Reshaping a nanobody against ARAD1C07722p

The surface we are covering on ARAD1C07722p consists mainly of an exposed loop and the strand that follows it. Our binder is a nanobody, numbered sequentially along its chain, as is the target.

The target sequence: MAKPSVLFVCVHNAGRSQMAAGYLSHLAGDTIEVRSAGSAPANSINPVVVEAMLEEGIDIRNQKPKILTTDAVQASDVVITMGCGDACPVFPGKRYLDWKLDDPAGEGIDAVRTIRQEIRQRIEGLLELL

The starting nanobody: QVQLVESGGGVVQPGRSLRLSCAASGSTSSLKAMGWYRQAPGKQRELVASIFIGSGITNYADSVKGRFTISRDNSKNTMYLQMNSLKPEDTAVYYCYANRFGEGSLGWLEPEFYWGQGTQVTVSS

This is the structural model for those sequences.
Amino acid sequence: MAKPSVLFVCVHNAGRSQMAAGYLSHLAGDTIEVRSAGSAPANSINPVVVEAMLEEGIDIRNQKPKILTTDAVQASDVVITMGCGDACPVFPGKRYLDWKLDDPAGEGIDAVRTIRQEIRQRIEGLLELL
Amino acid sequence: QVQLVESGGGVVQPGRSLRLSCAASGSTSSLKAMGWYRQAPGKQRELVASIFIGSGITNYADSVKGRFTISRDNSKNTMYLQMNSLKPEDTAVYYCYANRFGEGSLGWLEPEFYWGQGTQVTVSS
Repeated sequence: MAKPSVLFVCVHNAGRSQMAAGYLSHLAGDTIEVRSAGSAPANSINPVVVEAMLEEGIDIRNQKPKILTTDAVQASDVVITMGCGDACPVFPGKRYLDWKLDDPAGEGIDAVRTIRQEIRQRIEGLLELL
Repeated sequence: QVQLVESGGGVVQPGRSLRLSCAASGSTSSLKAMGWYRQAPGKQRELVASIFIGSGITNYADSVKGRFTISRDNSKNTMYLQMNSLKPEDTAVYYCYANRFGEGSLGWLEPEFYWGQGTQVTVSS
């Protein structure tokens, strides 16, 4: 069967969705196709988020925020929203989750580490469901 | 339940315009989005345009960008599709749709889709 695909969506694609995509790619990138996008993408990834992920051995420095497209949603089996409101299109035949996560924008490393830990726990739970 | 009633289809020459309407009634307070799909003979149903009810954010198929405009009148629970510069390739049955998330299990959201009966648009010389 084709490799399952997961799309993570937040507003800026510079924090939450990048951390989630980084973890899932790190843990299961050989078996799951991982994508991320933002409804209003930032110009660059959040540097505090990059630092927090490097502490876990996950390098997302080269990731660029990307605009959410209908094609990306249609191409994905699982779509997970994290604070993007009603900006993510809904299609028949897709599985959807909404993760209520604090926004790392403007936060220092300690706050970002807390958000990172919650994301890790949710990713580990997601892997049991896929 | 949500009921959707389309109107405004017809036969037109290439380059002309049509405006489709879709009136929603019933349990409409929790709808997330409305929009239009179309199905040409022998083809699969494809998304044409959508609009999010809360944010007003719109999405369009590449084949209709710049020619079609989706809009919504919140006070009347009615959605419109303005179709300009029509081409023979736009010939199809156009279906209004709406969706919401119903109660899911284990944290999953369960999309519920509602469909109208369709209205024929034919573009021919």

The target's loop runs from Asp86 to Pro92, and its strand from Arg95 to Asp98. Every structure here is predicted, and every effect on binding is a computed judgment of that structure, not a measurement. Edits always belong to the binder, and each round builds on the best design so far.

1. We begin in CDR3 with N99Y, G107W, W108E and F113V. Asn99 rests on the target's Val90, Gly107 grazes Leu97, Trp108 lies against Val78, Arg95, Tyr96, Leu97 and Leu129, and Phe113 covers Val90, Phe91 and Pro92. Predicted binding is weaker, and no reliable pose emerges. Burying a charged glutamate where tryptophan filled a largely hydrophobic patch is a plausible cause, though not an isolated one.

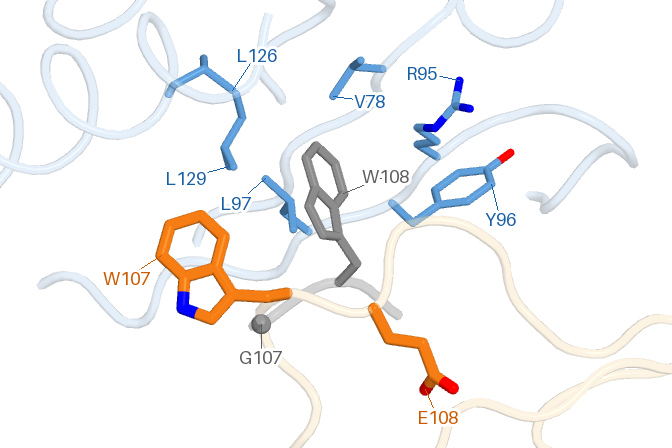
W108E and G107W near the target's Arg95, Tyr96, Leu97 and Leu129, with old side chains gray, new ones orange and target residues blue. Throughout, dashed lines are the polar contacts of just the one model drawn; the text goes by what most predictions agree on, which may be fewer bonds.

2. Next come S55H, I57P, L109V and F113M. In CDR2, Ser55 brushes the target's Asp86 and Ile57 touches Ala87. Leu109 packs against the target's Tyr96, their backbones hydrogen-bonded, while Phe113 covers the loop. The modelled interface deteriorates, leaving the nanobody's placement uncertain. Losing the ring at 113 may matter, as may a proline constraining CDR2.

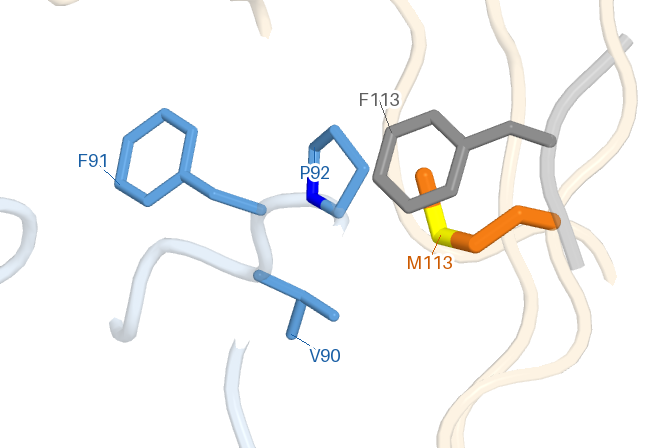
F113M beside the target's Val90, Phe91 and Pro92.

3. Now take K32Y, F52I, F101L and P111V. Lys32, in CDR1, forms a salt bridge with the target's Asp86; Phe52 lies on Asp86, Ala87 and Cys88; Phe101 and Pro111 both meet Val90 and Tyr96. Predicted affinity increases, and we carry these edits forward. Tyr32 lies against Asp86 and Val90 and hydrogen-bonds to the Cys88 backbone. Ile52 keeps Asp86 and Ala87, Leu101 keeps Val90, and Val111 keeps both partners. The binder's Ser55 gains a hydrogen bond to the Asp86 backbone. A closer fit around the loop may outweigh the lost, exposed salt bridge, but the credit is shared.

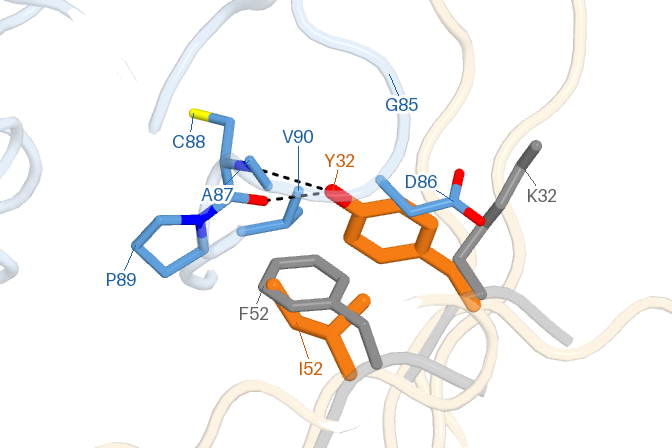
F52I and K32Y along the target's Asp86, Ala87, Cys88 and Val90.

4. Y32R, S55N, L109A and F113L replace both residues that now hydrogen-bond to the loop, along with the leucine on the target's Tyr96 and the ring over Phe91. The modelled interaction gets much weaker, with no dependable pose. Shrinking 109 and 113 together could strip packing from strand and loop at once.

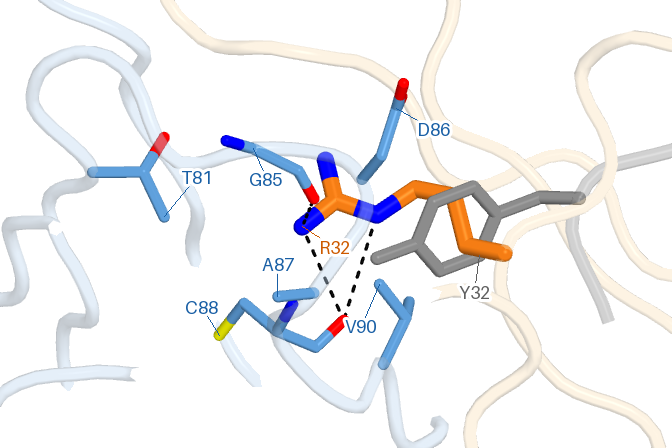
Y32R near the target's Gly85, Asp86, Cys88 and Val90.

5. F113Y adds just a hydroxyl to the ring covering the target's Val90, Phe91 and Pro92. This edit is expected to reduce affinity. Tyr113 hydrogen-bonds to the Phe91 backbone but packs only against Pro92, and the binder's Val111 loses Tyr96. The new bond apparently fails to repay the lost hydrophobic contact.

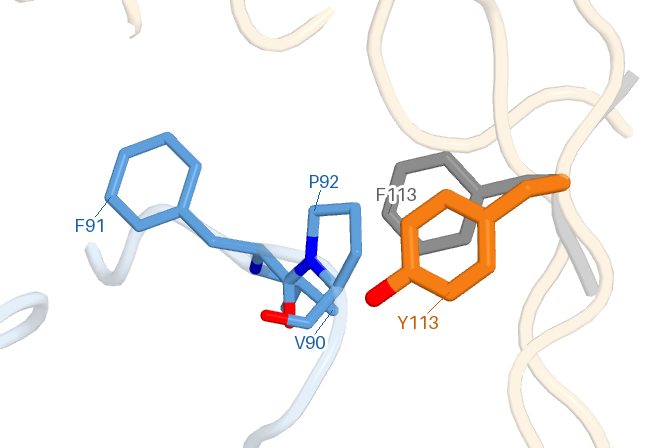
F113Y next to the target's Val90, Phe91 and Pro92.

6. This round combines I52V, L101Y, E103D and L109R. Ile52 sits on the target's Asp86 and Ala87, Leu101 on Val90 and Leu109 on Tyr96; Glu103 has no stable partner. Predicted affinity decreases sharply, and the complex has no trustworthy arrangement. Tyrosine might crowd the space beside Val90, but that is conjecture.

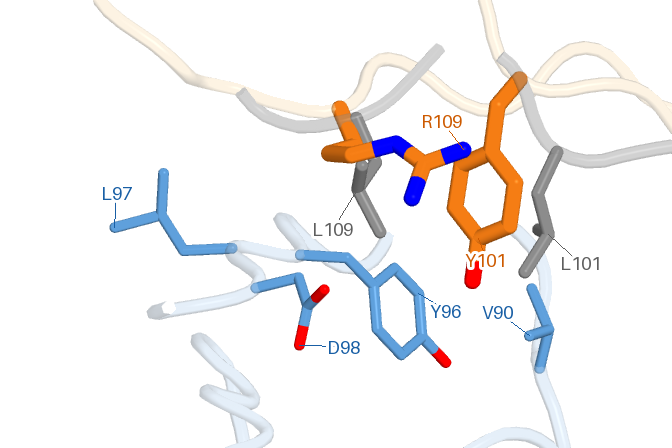
L109R and L101Y near the target's Val90, Tyr96, Leu97 and Asp98.

7. The same positions, with the same starting contacts, receive I52G, L101Y, E103I and L109S. Again the modelled interface deteriorates badly, without a credible pose. Tyr101 is common to both rounds, although glycine and serine also remove carbon that packed against the target.

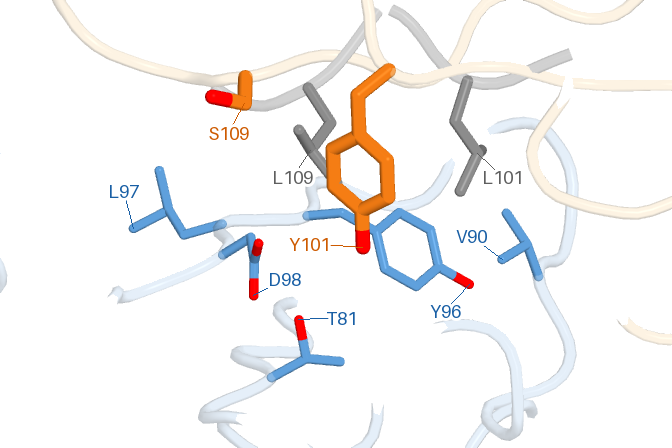
L101Y and L109S near the target's Val90, Tyr96 and Leu97.

8. Consider Y32R, I52N, G54R and L109R. Tyr32 and Ile52 hold the target's loop, Gly54 skims Asp86, and Leu109 pairs with Tyr96. Predicted binding is essentially unchanged, so we keep the round 3 design. Arg32 hydrogen-bonds to the backbones of Gly85 and Cys88 and still touches Val90. Asn52 retains Asp86, and Arg54 finds no lasting partner. Arg109 preserves the backbone bond while lying along Tyr96 and Leu97. Elsewhere, the binder's Tyr37 reaches Phe91 and Ile57 reaches Asp86, but Ser55 loses its bond and Leu101 leaves Val90. Gains and losses seem to cancel, so arginine at 32 or 109 need not explain rounds 4 and 6.

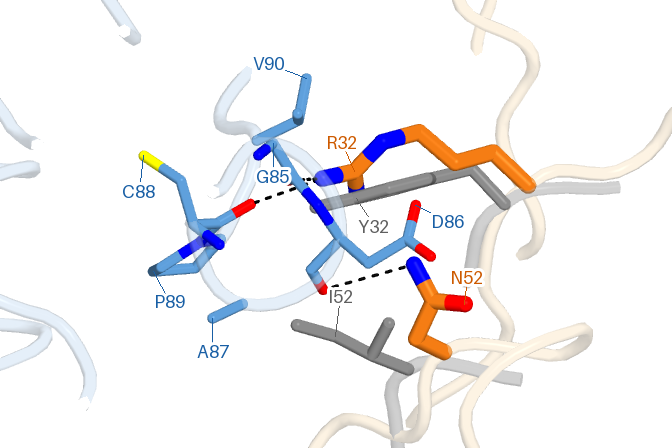
Y32R and I52N along the target's Gly85, Asp86, Cys88 and Val90.

9. L109I, alone, shifts the branch point of the side chain on the target's Tyr96. Predicted affinity stays about level, and the edit is not kept. Ile109 maintains the backbone bond and extends its packing to Leu97 and Asp98. More contact evidently need not mean a better modelled interface.

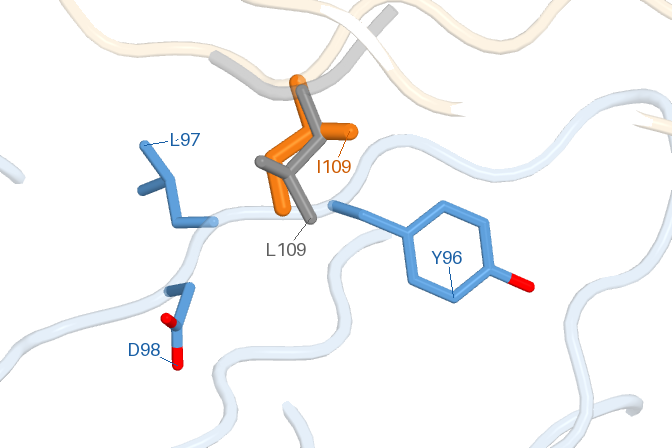
L109I against the target's Tyr96, Leu97 and Asp98.

10. L101F, E103D, L109P and F113P alter the unpartnered Glu103 and the residues on the target's Val90, Tyr96 and Phe91. Predicted binding is far weaker, and no pose can be trusted. Proline has no backbone NH to donate, so it may disrupt strand pairing at 109, and it cannot match the reach of Phe113.

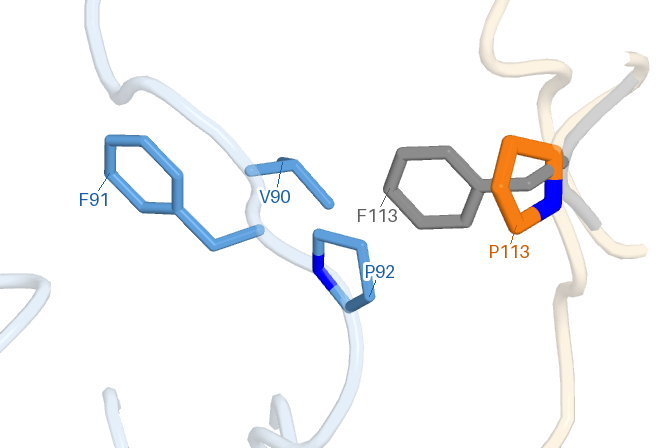
F113P, laid onto the earlier design's pose, beside the target's Val90, Phe91 and Pro92.

11. With Y32L, S55E, L101F and F113L, we change the residues bonded to the target's Cys88 and Asp86, plus the leucine and phenylalanine on Val90. The set is expected to reduce affinity greatly, and the binding mode is unresolved. Leu32 has no side-chain hydrogen bond to offer, and Glu55 could repel Asp86.

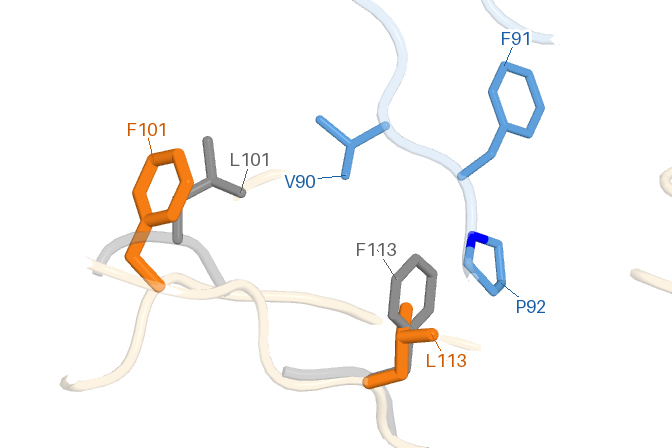
F113L and L101F, laid onto the earlier design's pose, near the target's Val90, Phe91 and Pro92.

12. Y32K, I52L, S55Y and L109Q change the residues clustered around the target's Asp86, and the leucine on Tyr96. The modelled interaction gets much weaker, with no convincing placement. Restoring the original lysine may forfeit the bond to Cys88, and tyrosine may be too bulky for the place of Ser55.

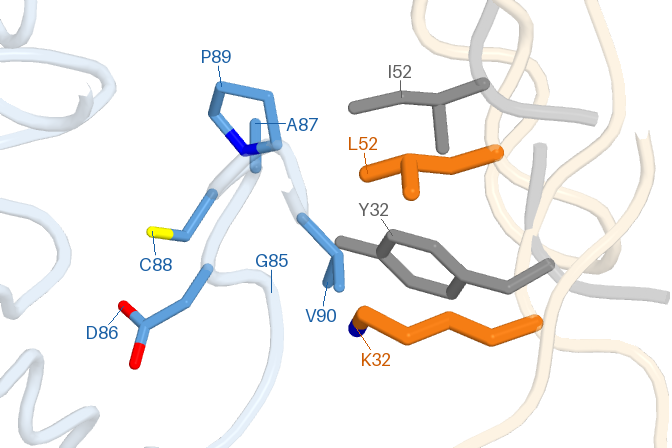
Y32K and I52L near the target's Asp86, Ala87 and Cys88.

13. A33S adds a hydroxyl to a CDR1 residue with no consistent target contact. The modelled interface improves, and this becomes the best design so far. Ser33 still has no steady partner on the target, but the binder's Tyr37 now meets Pro92, and Asn99 hydrogen-bonds to the Val90 backbone. The effect is presumably indirect, through the positioning of neighbouring residues.

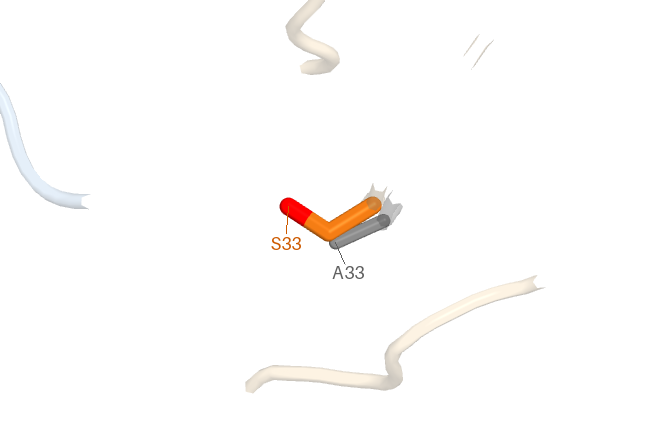
A33S, with no target residue close enough to be drawn.

14. We turn to I52K, S55A, G107W and F113W. Ile52 and Ser55 contact the target's Asp86, Gly107 passes lightly over Tyr96, Leu97 and Asp98, and Phe113 covers Phe91 and its neighbours. Predicted affinity decreases steeply, and no well-defined pose remains. Alanine removes the bonding hydroxyl, and either tryptophan could be too large.

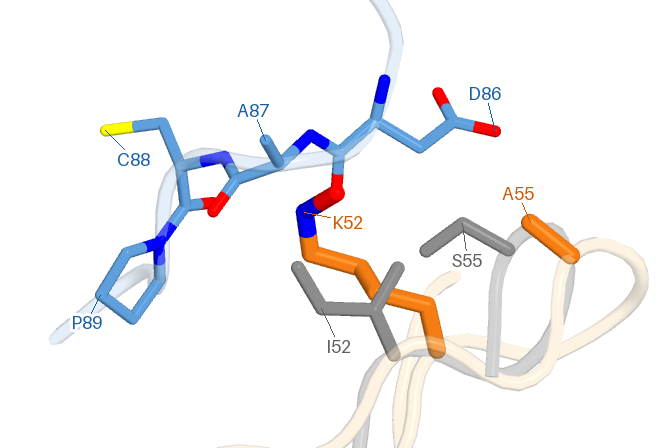
I52K and S55A near the target's Asp86, Ala87 and Cys88.

15. Here we make T58I, G102K, G104L and L109I. Only Leu109 has steady target contacts, with Tyr96 and Asp98. Predicted binding is stronger, and we keep the set. Ile109 holds the backbone bond and adds Leu97, while the other new side chains make no sustained contact. The binder's Glu103 gains a salt bridge with the target's Lys100, although the Tyr37 and Asn99 contacts from round 13 disappear and Trp108 leaves Val78. Since L109I alone was neutral earlier, replacing the flexible glycines may help by shaping CDR3, but no variant isolates this.

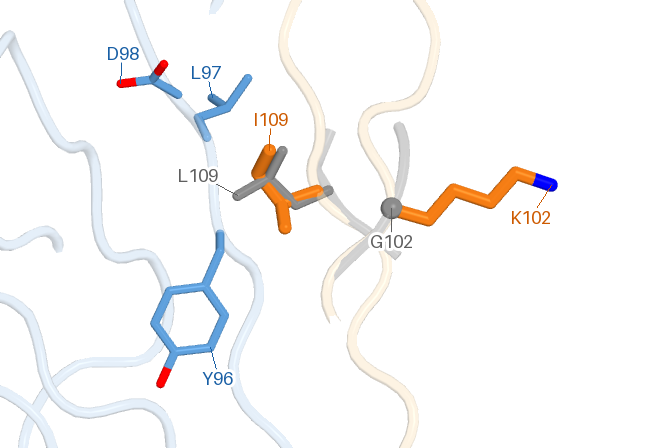
L109I and G102K, with the target's Tyr96, Leu97 and Asp98.

The round 15 design is the best overall, carrying the edits from rounds 3, 13 and 15. Its predicted binding is far stronger than the starting nanobody's, though confidence in its interface is only moderate.

The final sequence: QVQLVESGGGVVQPGRSLRLSCAASGSTSSLYSMGWYRQAPGKQRELVASIIIGSGIINYADSVKGRFTISRDNSKNTMYLQMNSLKPEDTAVYYCYANRLKELSLGWIEVEFYWGQGTQVTVSS

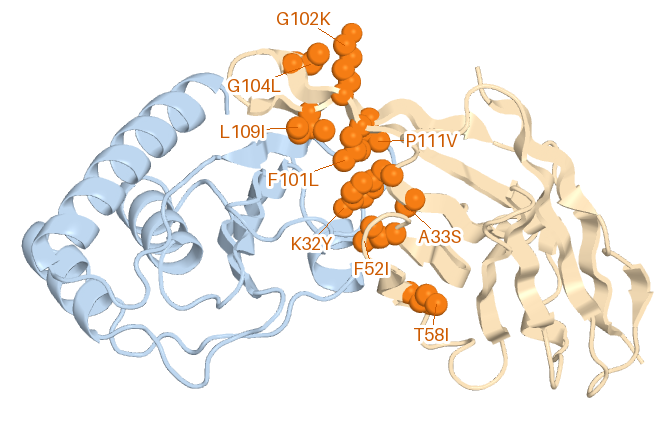
The whole final complex, with the target pale blue, the binder pale orange and side chains that differ from the start as orange spheres.

So what does this target want? Over its Val90, Phe91 and Pro92, the predictions favor hydrophobic cover from the binder's Leu101, Val111 and Phe113, supported by framework Leu47 and Trp115. Around the target's Asp86 to Cys88, they favor hydrogen bonds to the backbone, from tyrosine or perhaps arginine at binder position 32 and a small serine at 55, with Ile52 packing alongside. Along the strand, they favor a large aromatic Trp108 and backbone pairing from Gly107 and residue 109, where isoleucine, leucine and even arginine can fit. Glu103 supplies a charge partner for the target's Lys100, and serine at 33 is favored without steadily touching the target.

The predictions argue most clearly against replacing Phe113: every design that does so fares worse, even with tyrosine as the only edit. More tentatively, because these edits never come alone, they disfavor replacing Ser55, returning an aromatic ring to 101, placing tryptophan at 107 or an acid at 108, and putting proline or a small side chain at 109.